# Reading the interface between a minibinder and a bacterial toxin

An arginine projects from a helix of the target, a toxin from Pseudomonadota, presenting a positive charge at the end of a long, partly nonpolar stalk. It belongs to a site that also takes in strands and loops, with more arginines, a lysine, tyrosines and aliphatic side chains.

The target sequence, possibly one domain of the toxin, is: MKRLLFSPAAQRDVEGIWEYSADQWGVDQADHYVDMIGDACTSLATRLRQGVIVDAREGYRKLLVASHAIYYRDEDEAIAIIRVLHGRQDRARNLP

The starting design is a minibinder of 71 residues: MITYRGVDRILGEIGPKLSEEQIFDLIELDAEYEAKNGNELDMDYTEEELEAMSPQEAAQVLIDYFRKANQ

Computed backbone of the complex, before any changes:
């Protein structure tokens, strides 16, 4: 399993997702959604999943998880999570 | 008087409407700014003002701010 590293901005992204989700649907749903994002990040580190190459910047990949895109770098010793940003879907419709 | 968390939230909301080139420009400028200045912003815009802009306009305001601050 590669190391899983989060940039400071990625940490803030996830915190913001939790806060928004908790405000909209409550803490249990927010915990579940953030756990799903964390599980996807772990799947990258265990190589169970792989994101697509990002043409705009060499070395970046993205993995879509629910309504968010995980932008990351797949390095020799680590998966570096750079940002977790809202995907192309309408944010108002992004949770179950 | 926008906060850094407000900037991150706005980027998350407008990101789907930006090109990936613009997204990565902002990622790189933001990282450089934070390394120099921490979480302190001295931007003349509020979150509401940035939210009222088009995604392209808001992105340009942020890019211009970070480039100037990083000089």

Every structure and outcome here is a computed prediction, and none has been checked by experiment. Each variant is compared with its parent, the best design up to that point. The first parent is the starting design, which cannot be placed reliably on the target.

## 1. E20N

Is E20N predicted to help, hurt or make no difference? It hurts, and the parent stays. The change replaces a glutamate in the binder's second helix with a shorter, uncharged amide. Neither design settles into a trustworthy position on the target, so contacts cannot explain the result.

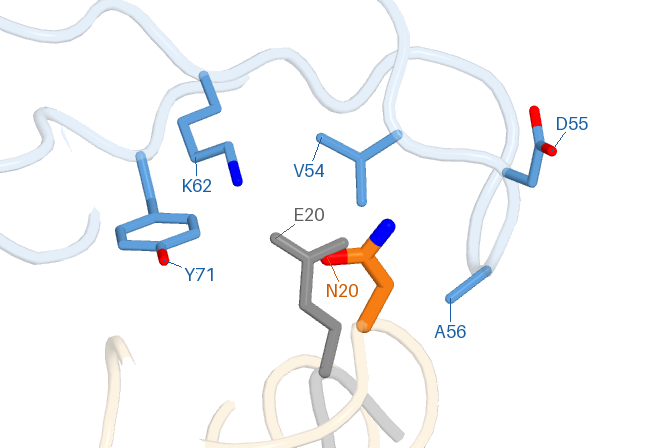
E20N is shown with the old side chain in gray, the new one in orange, and target residues, including Val54, Lys62 and Tyr71, in blue. Here and below, any dashes link polar atoms that lie close in one sampled model; the text counts only contacts that most of the models share.

## 2. G12Q

What happens to predicted affinity when G12Q enters the binder? It rises sharply, and this variant becomes the parent.

The complex now has a well-defined arrangement. Gln12, in the binder's first helix, hydrogen-bonds to the backbone of target Val84 and His86 and rests against Leu85 between them. Glycine has no side chain to offer, whereas glutamine's amide can both donate and accept hydrogen bonds. That probably anchors the binder where the target's strand gives way to a loop.

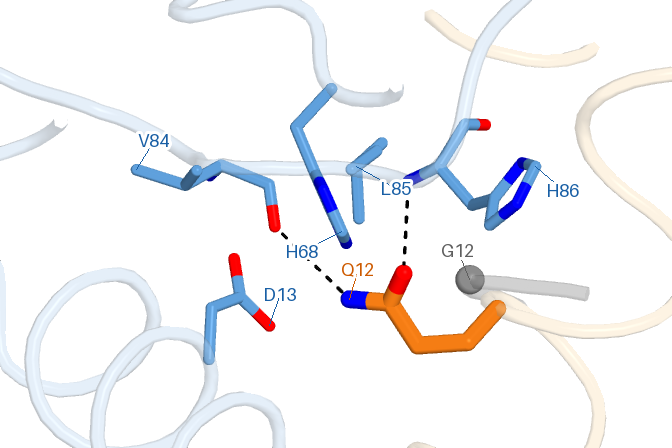
G12Q is shown with target Asp13, Val84, Leu85 and His86.

## 3. I23V+I27L

Does the I23V+I27L variant lose predicted affinity? Yes, it does, and both changes are dropped.

In the binder's second helix, Ile23 grazes target Tyr71 and Leu85, while the smaller valine grazes only Leu85. Binder Leu27 keeps the isoleucine's contact with target Arg83 and adds Leu85, and new hydrogen bonds appear elsewhere. These contacts do not readily explain the loss, and neither change can be blamed alone.

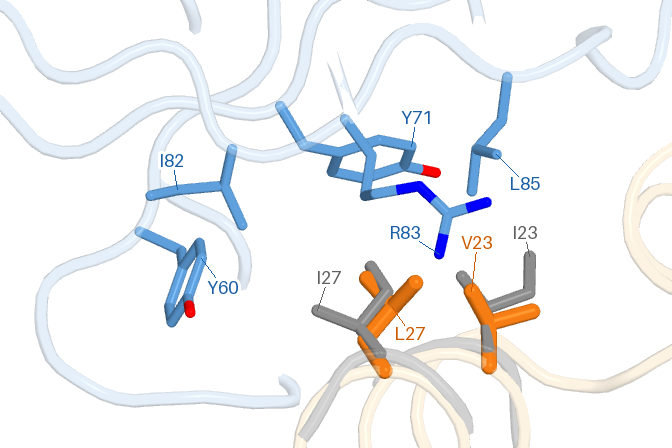
I23V+I27L is shown with target Tyr60, Tyr71, Arg83 and Leu85.

## 4. Q12A

Suppose the binder carries Q12A. Is it expected to bind more poorly? Yes, more poorly, so the glutamine stays.

Alanine gives up the hydrogen bonds to the target backbone and the packing against target Leu85, leaving only a faint touch on His86. Binder Pro16 also loses contact with target Gly87. Alanine suits helices well, so glutamine's advantage probably comes from the reach and bonding of its side chain.

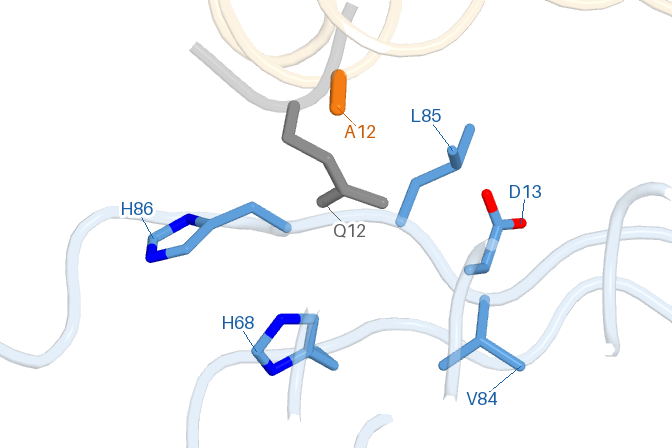
Q12A appears beside target Val84, Leu85 and His86.

## 5. E20W

How does E20W rate in the prediction: helpful, harmful or neutral? It is very harmful and is discarded. In the parent, binder Glu20 forms a salt bridge with target Lys62. With tryptophan there, the binder no longer has a reliable placement. The missing charge, the bulky ring or both may be responsible.

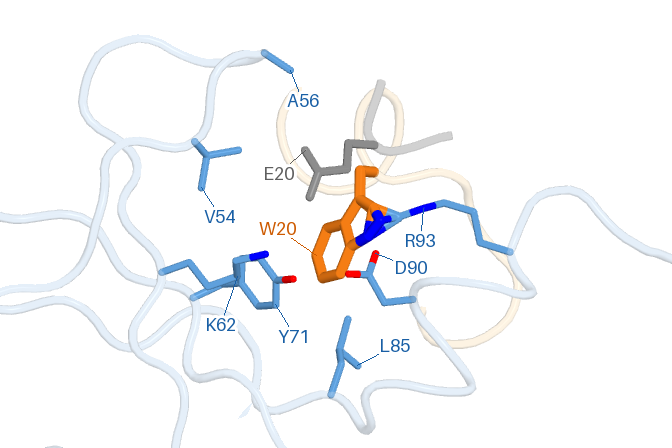
E20W is shown with target Val54, Lys62, Tyr71 and Leu85.

## 6. F24I

Where does modelled affinity go with F24I? It holds about steady, and the parent is retained.

Binder Phe24, in the second helix, lies against target Val54, Arg57, Tyr60 and Tyr71. Isoleucine meets the same residues, while binder Glu20 and Ile27 pick up some packing nearby. This patch appears to accept a nonpolar side chain with or without an aromatic ring.

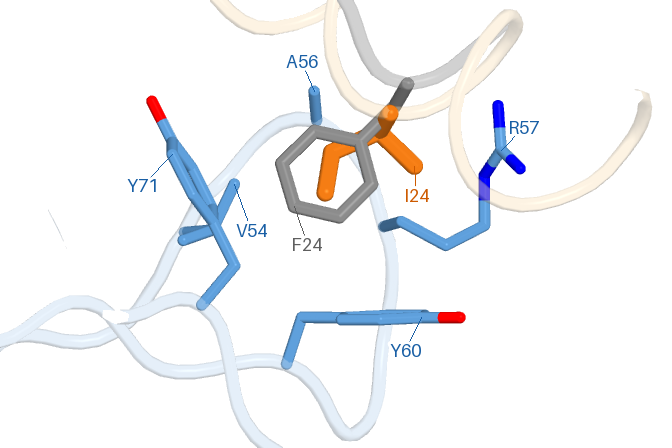
F24I appears among target Val54, Arg57, Tyr60 and Tyr71.

## 7. D8E+G15A

Does D8E+G15A cost the binder predicted affinity? No, it brings a large gain, and both changes pass into the new parent.

Both sit in the binder's first helix. Asp8 forms salt bridges with target Arg12 and Arg83 but lies near the like charge of target Asp13. The longer Glu8 bridges to Arg12 and packs against it, without that unfavorable neighbor. Binder Ala15 adds a light touch on target Leu85 to glycine's on His86. Less repulsion and a steadier helix are both plausible, but the credit cannot be divided between the changes.

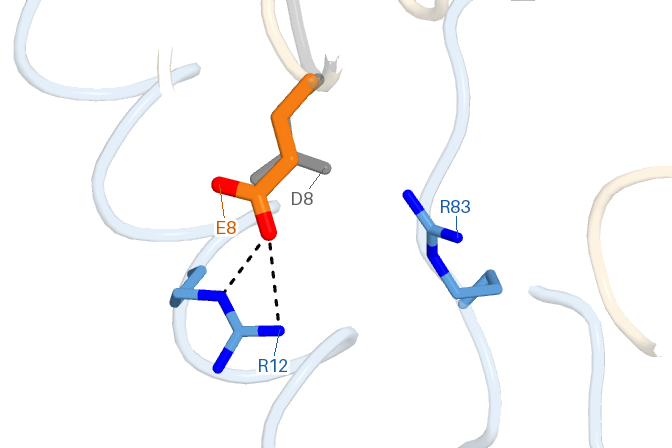
D8E is shown with target Arg12 and Arg83.

## 8. E8A

With E8A in place, is this a poorer binder in the prediction? Yes, a far poorer one, so Glu8 stays. Alanine loses both the salt bridge and the packing with target Arg12 and finds no lasting contact of its own. An acid that can reach a target arginine seems important here.

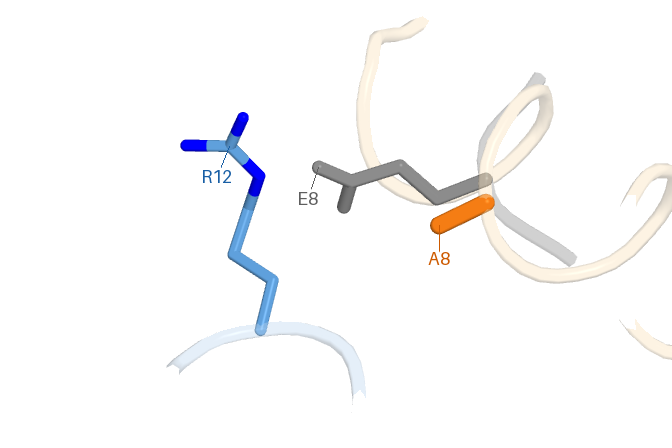
E8A appears beside target Arg12.

## 9. R5E

Should we expect R5E to help, hurt or be neutral? It comes out roughly neutral and is not kept.

Reversing this charge in the binder's first helix removes a salt bridge to target Glu19, and Glu5 finds no steady partner. Meanwhile, binder Glu8 switches from target Arg12 to Arg83, coming near Asp13. The Glu19 bridge looks dispensable, and Glu8 may be able to use either arginine.

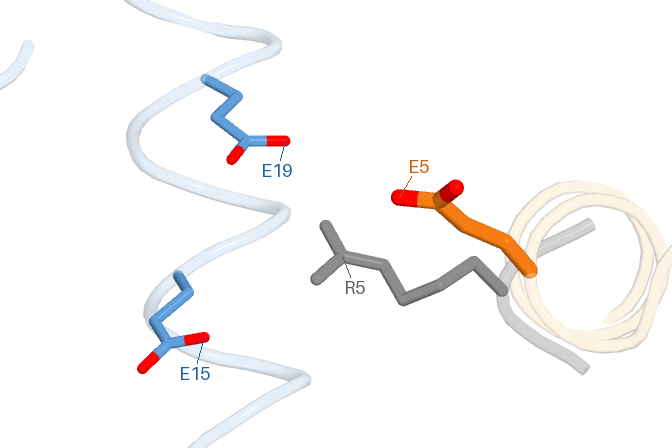
R5E is shown with target Glu15 and Glu19.

## 10. D25E

What does D25E do to computed affinity? It leaves it about level, and the parent stands. Asp25, in the binder's second helix, forms a salt bridge with target Arg57, whereas the longer glutamate only brushes that residue. Either this bridge contributes little or a nearby negative charge is enough.

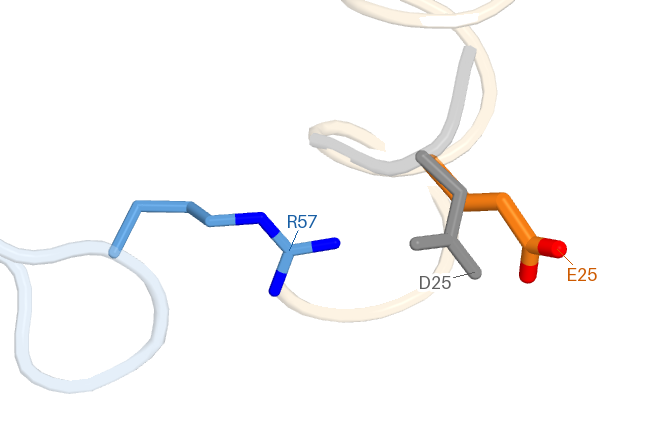
D25E appears beside target Arg57.

## 11. R5E+E20Y

Is predicted affinity lost in the R5E+E20Y variant? Yes, a great deal of it, and neither change is carried forward.

The changes remove the binder's charged partners for target Glu19 and Lys62, and no dependable complex emerges. Because R5E alone is about neutral in the same parent, suspicion falls on E20Y. Like tryptophan, tyrosine puts an uncharged ring where an acid faces a lysine.

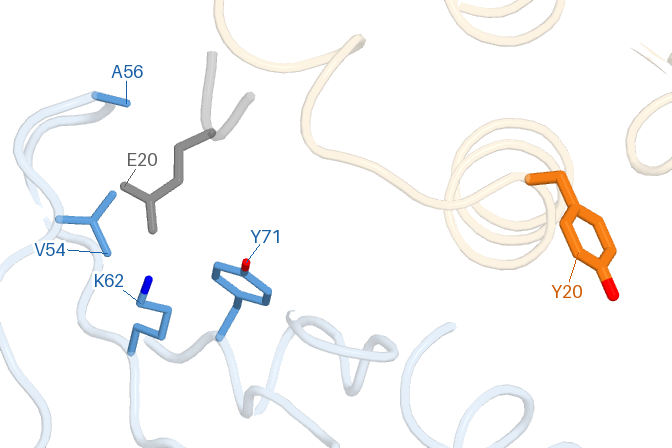
E20Y, with the variant laid onto the earlier design's pose, is shown with target Val54, Lys62 and Tyr71.

## 12. Q12I+L18Q

Suppose Q12I+L18Q is present. Does modelled binding weaken? Yes, greatly, and the parent stays.

The binder's position on the target becomes uncertain. Its loop residue Leu18 has no steady target contact in the parent, while its Gln12 makes backbone hydrogen bonds that an isoleucine side chain cannot. That makes Q12I a natural suspect, although L18Q could also disturb the binder's own fold.

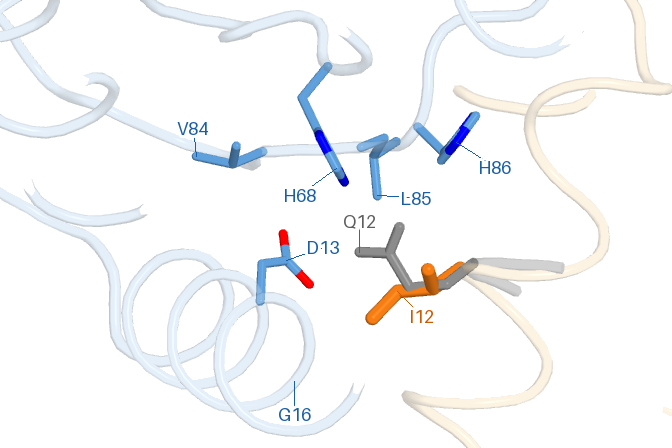
Q12I is shown with target Asp13, Val84, Leu85 and His86.

## 13. E34W

Does E34W help predicted binding, hurt it or leave it alone? It hurts badly and is set aside.

Glu34, in the binder's second helix, forms a salt bridge with target Arg12. Tryptophan only skims that arginine, and new packing against it from binder Tyr4 does not make up the difference. Aromatic rings can stack on arginine, but this position seems better served by a negative charge.

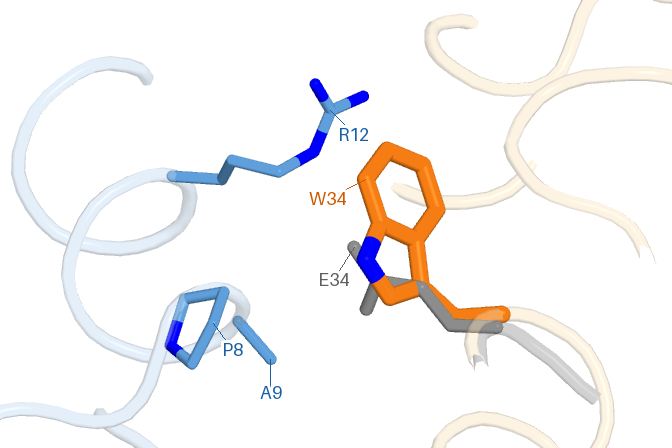
E34W appears with target Pro8, Ala9 and Arg12.

## 14. E20R

How does predicted affinity respond to E20R? It falls steeply, so Glu20 remains. Arginine puts a positive charge where the parent pairs with target Lys62, and the binder loses its defined placement. Repulsion may contribute, but uncharged replacements also fare worse, so the missing acid is the simplest shared explanation.

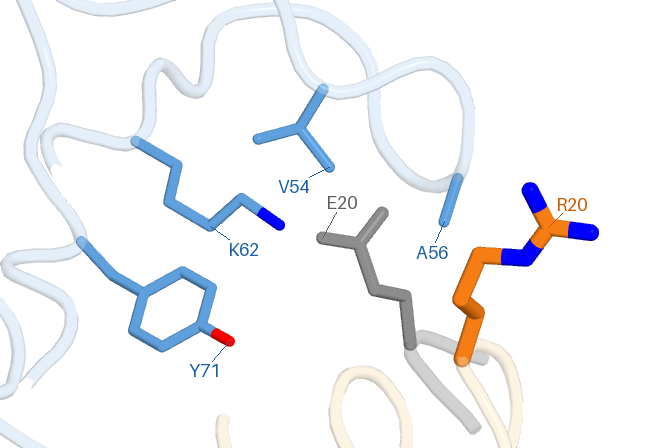
E20R, with the variant superimposed on the earlier design's pose, is shown with target Val54, Lys62 and Tyr71.

## 15. N39L

Does the N39L variant give up computed affinity? No, it gains affinity and becomes the parent.

Asn39, in a binder loop, makes only glancing contact with target Arg12, whereas leucine packs against it. Binder Ile27 also gains contact with target Tyr71. Leucine probably suits the nonpolar stalk of the arginine, complementing the acids that pair with its charged tip.

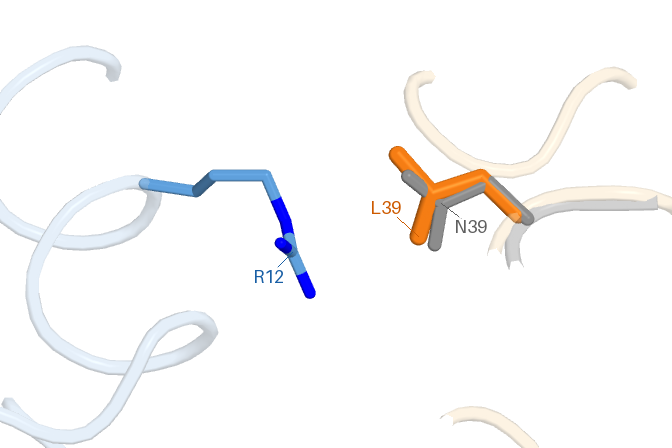
N39L is shown beside target Arg12.

## 16. Q12L+P16N

If Q12L+P16N is introduced, is a poorer binder predicted? Yes, a much poorer one, and the pair is dropped.

Binder Leu12 packs against target Asp13, Gly16, Ile17 and Leu85 but lacks glutamine's hydrogen bonds. Further along the first helix, binder Asn16 keeps proline's contacts with target His86 and Gly87 and adds a backbone-to-backbone hydrogen bond with His86. The changes are not tested separately, but the result fits the idea that extra packing cannot replace the glutamine anchor.

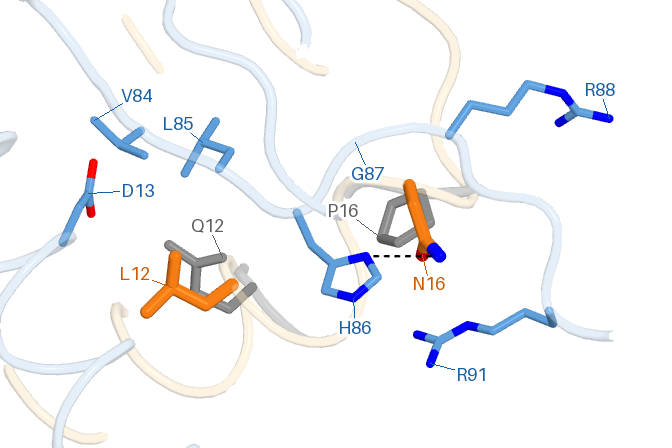
Q12L+P16N appears with target Asp13, Val84, Leu85, His86 and Gly87.

## 17. F24L+D30M

Is F24L+D30M a help, a hindrance or neutral for predicted binding? It is a help, and both changes are kept.

In the binder's second helix, Leu24 covers the same target residues as phenylalanine. Met30 gives up aspartate's salt bridge with target Arg83 and scarcely reaches it, but binder Glu8 now pairs with that arginine. Binder Glu28 also gains packing and a hydrogen bond with target Tyr60. The benefit may come from these surrounding adjustments and cannot be assigned to either change alone.

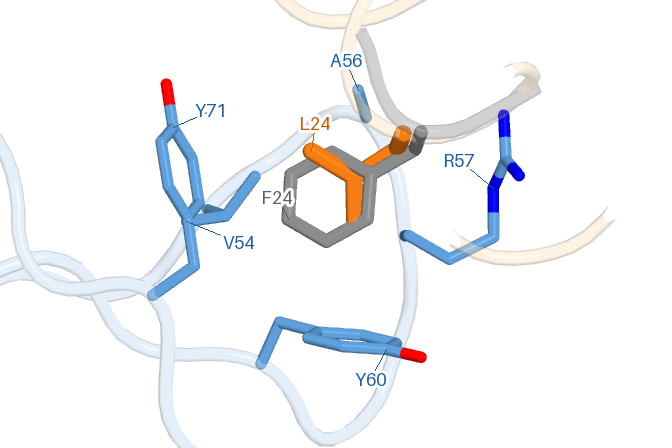
F24L is shown among target Val54, Arg57, Tyr60 and Tyr71.

## What this target wants from a binder

The best design overall carries D8E+G12Q+G15A+F24L+D30M+N39L. It has a confidently modelled interface and is predicted to bind far better than the start.

Its sequence is: MITYRGVERILQEIAPKLSEEQILDLIELMAEYEAKNGLELDMDYTEEELEAMSPQEAAQVLIDYFRKANQ

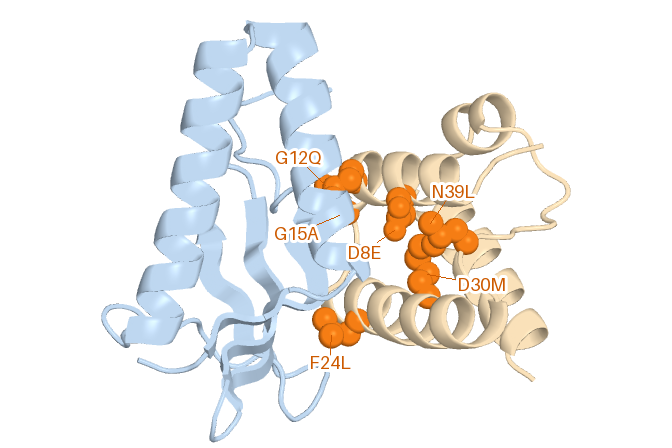
The final complex shows the target in pale blue and the binder in pale orange, with side chains that differ from the start as orange spheres.

The predictions favor glutamine at binder position 12, where it bonds to the backbone of target Val84 and His86. They also favor well-placed acids: binder Glu20 facing target Lys62, Glu34 facing target Arg12, and Glu8 within reach of target Arg12 and Arg83.

Nonpolar side chains complete the fit. Leucine at binder position 39 lies against target Arg12, and position 24 can meet the patch of target Val54, Arg57, Tyr60 and Tyr71 with leucine, isoleucine or phenylalanine. Binder Ile23 and Ile27 are preferred to the valine and leucine pair. Binder Ala15 and Met30 are supported only as members of paired changes, while positions 5 and 25 tolerate losing their salt bridges.

The predictions argue against trimming binder position 8 or 12 to alanine, putting aromatic rings at 20 or 34, and neutralizing or reversing the charge at 20. They favor designs that add packing while keeping the glutamine anchor and these acids in place.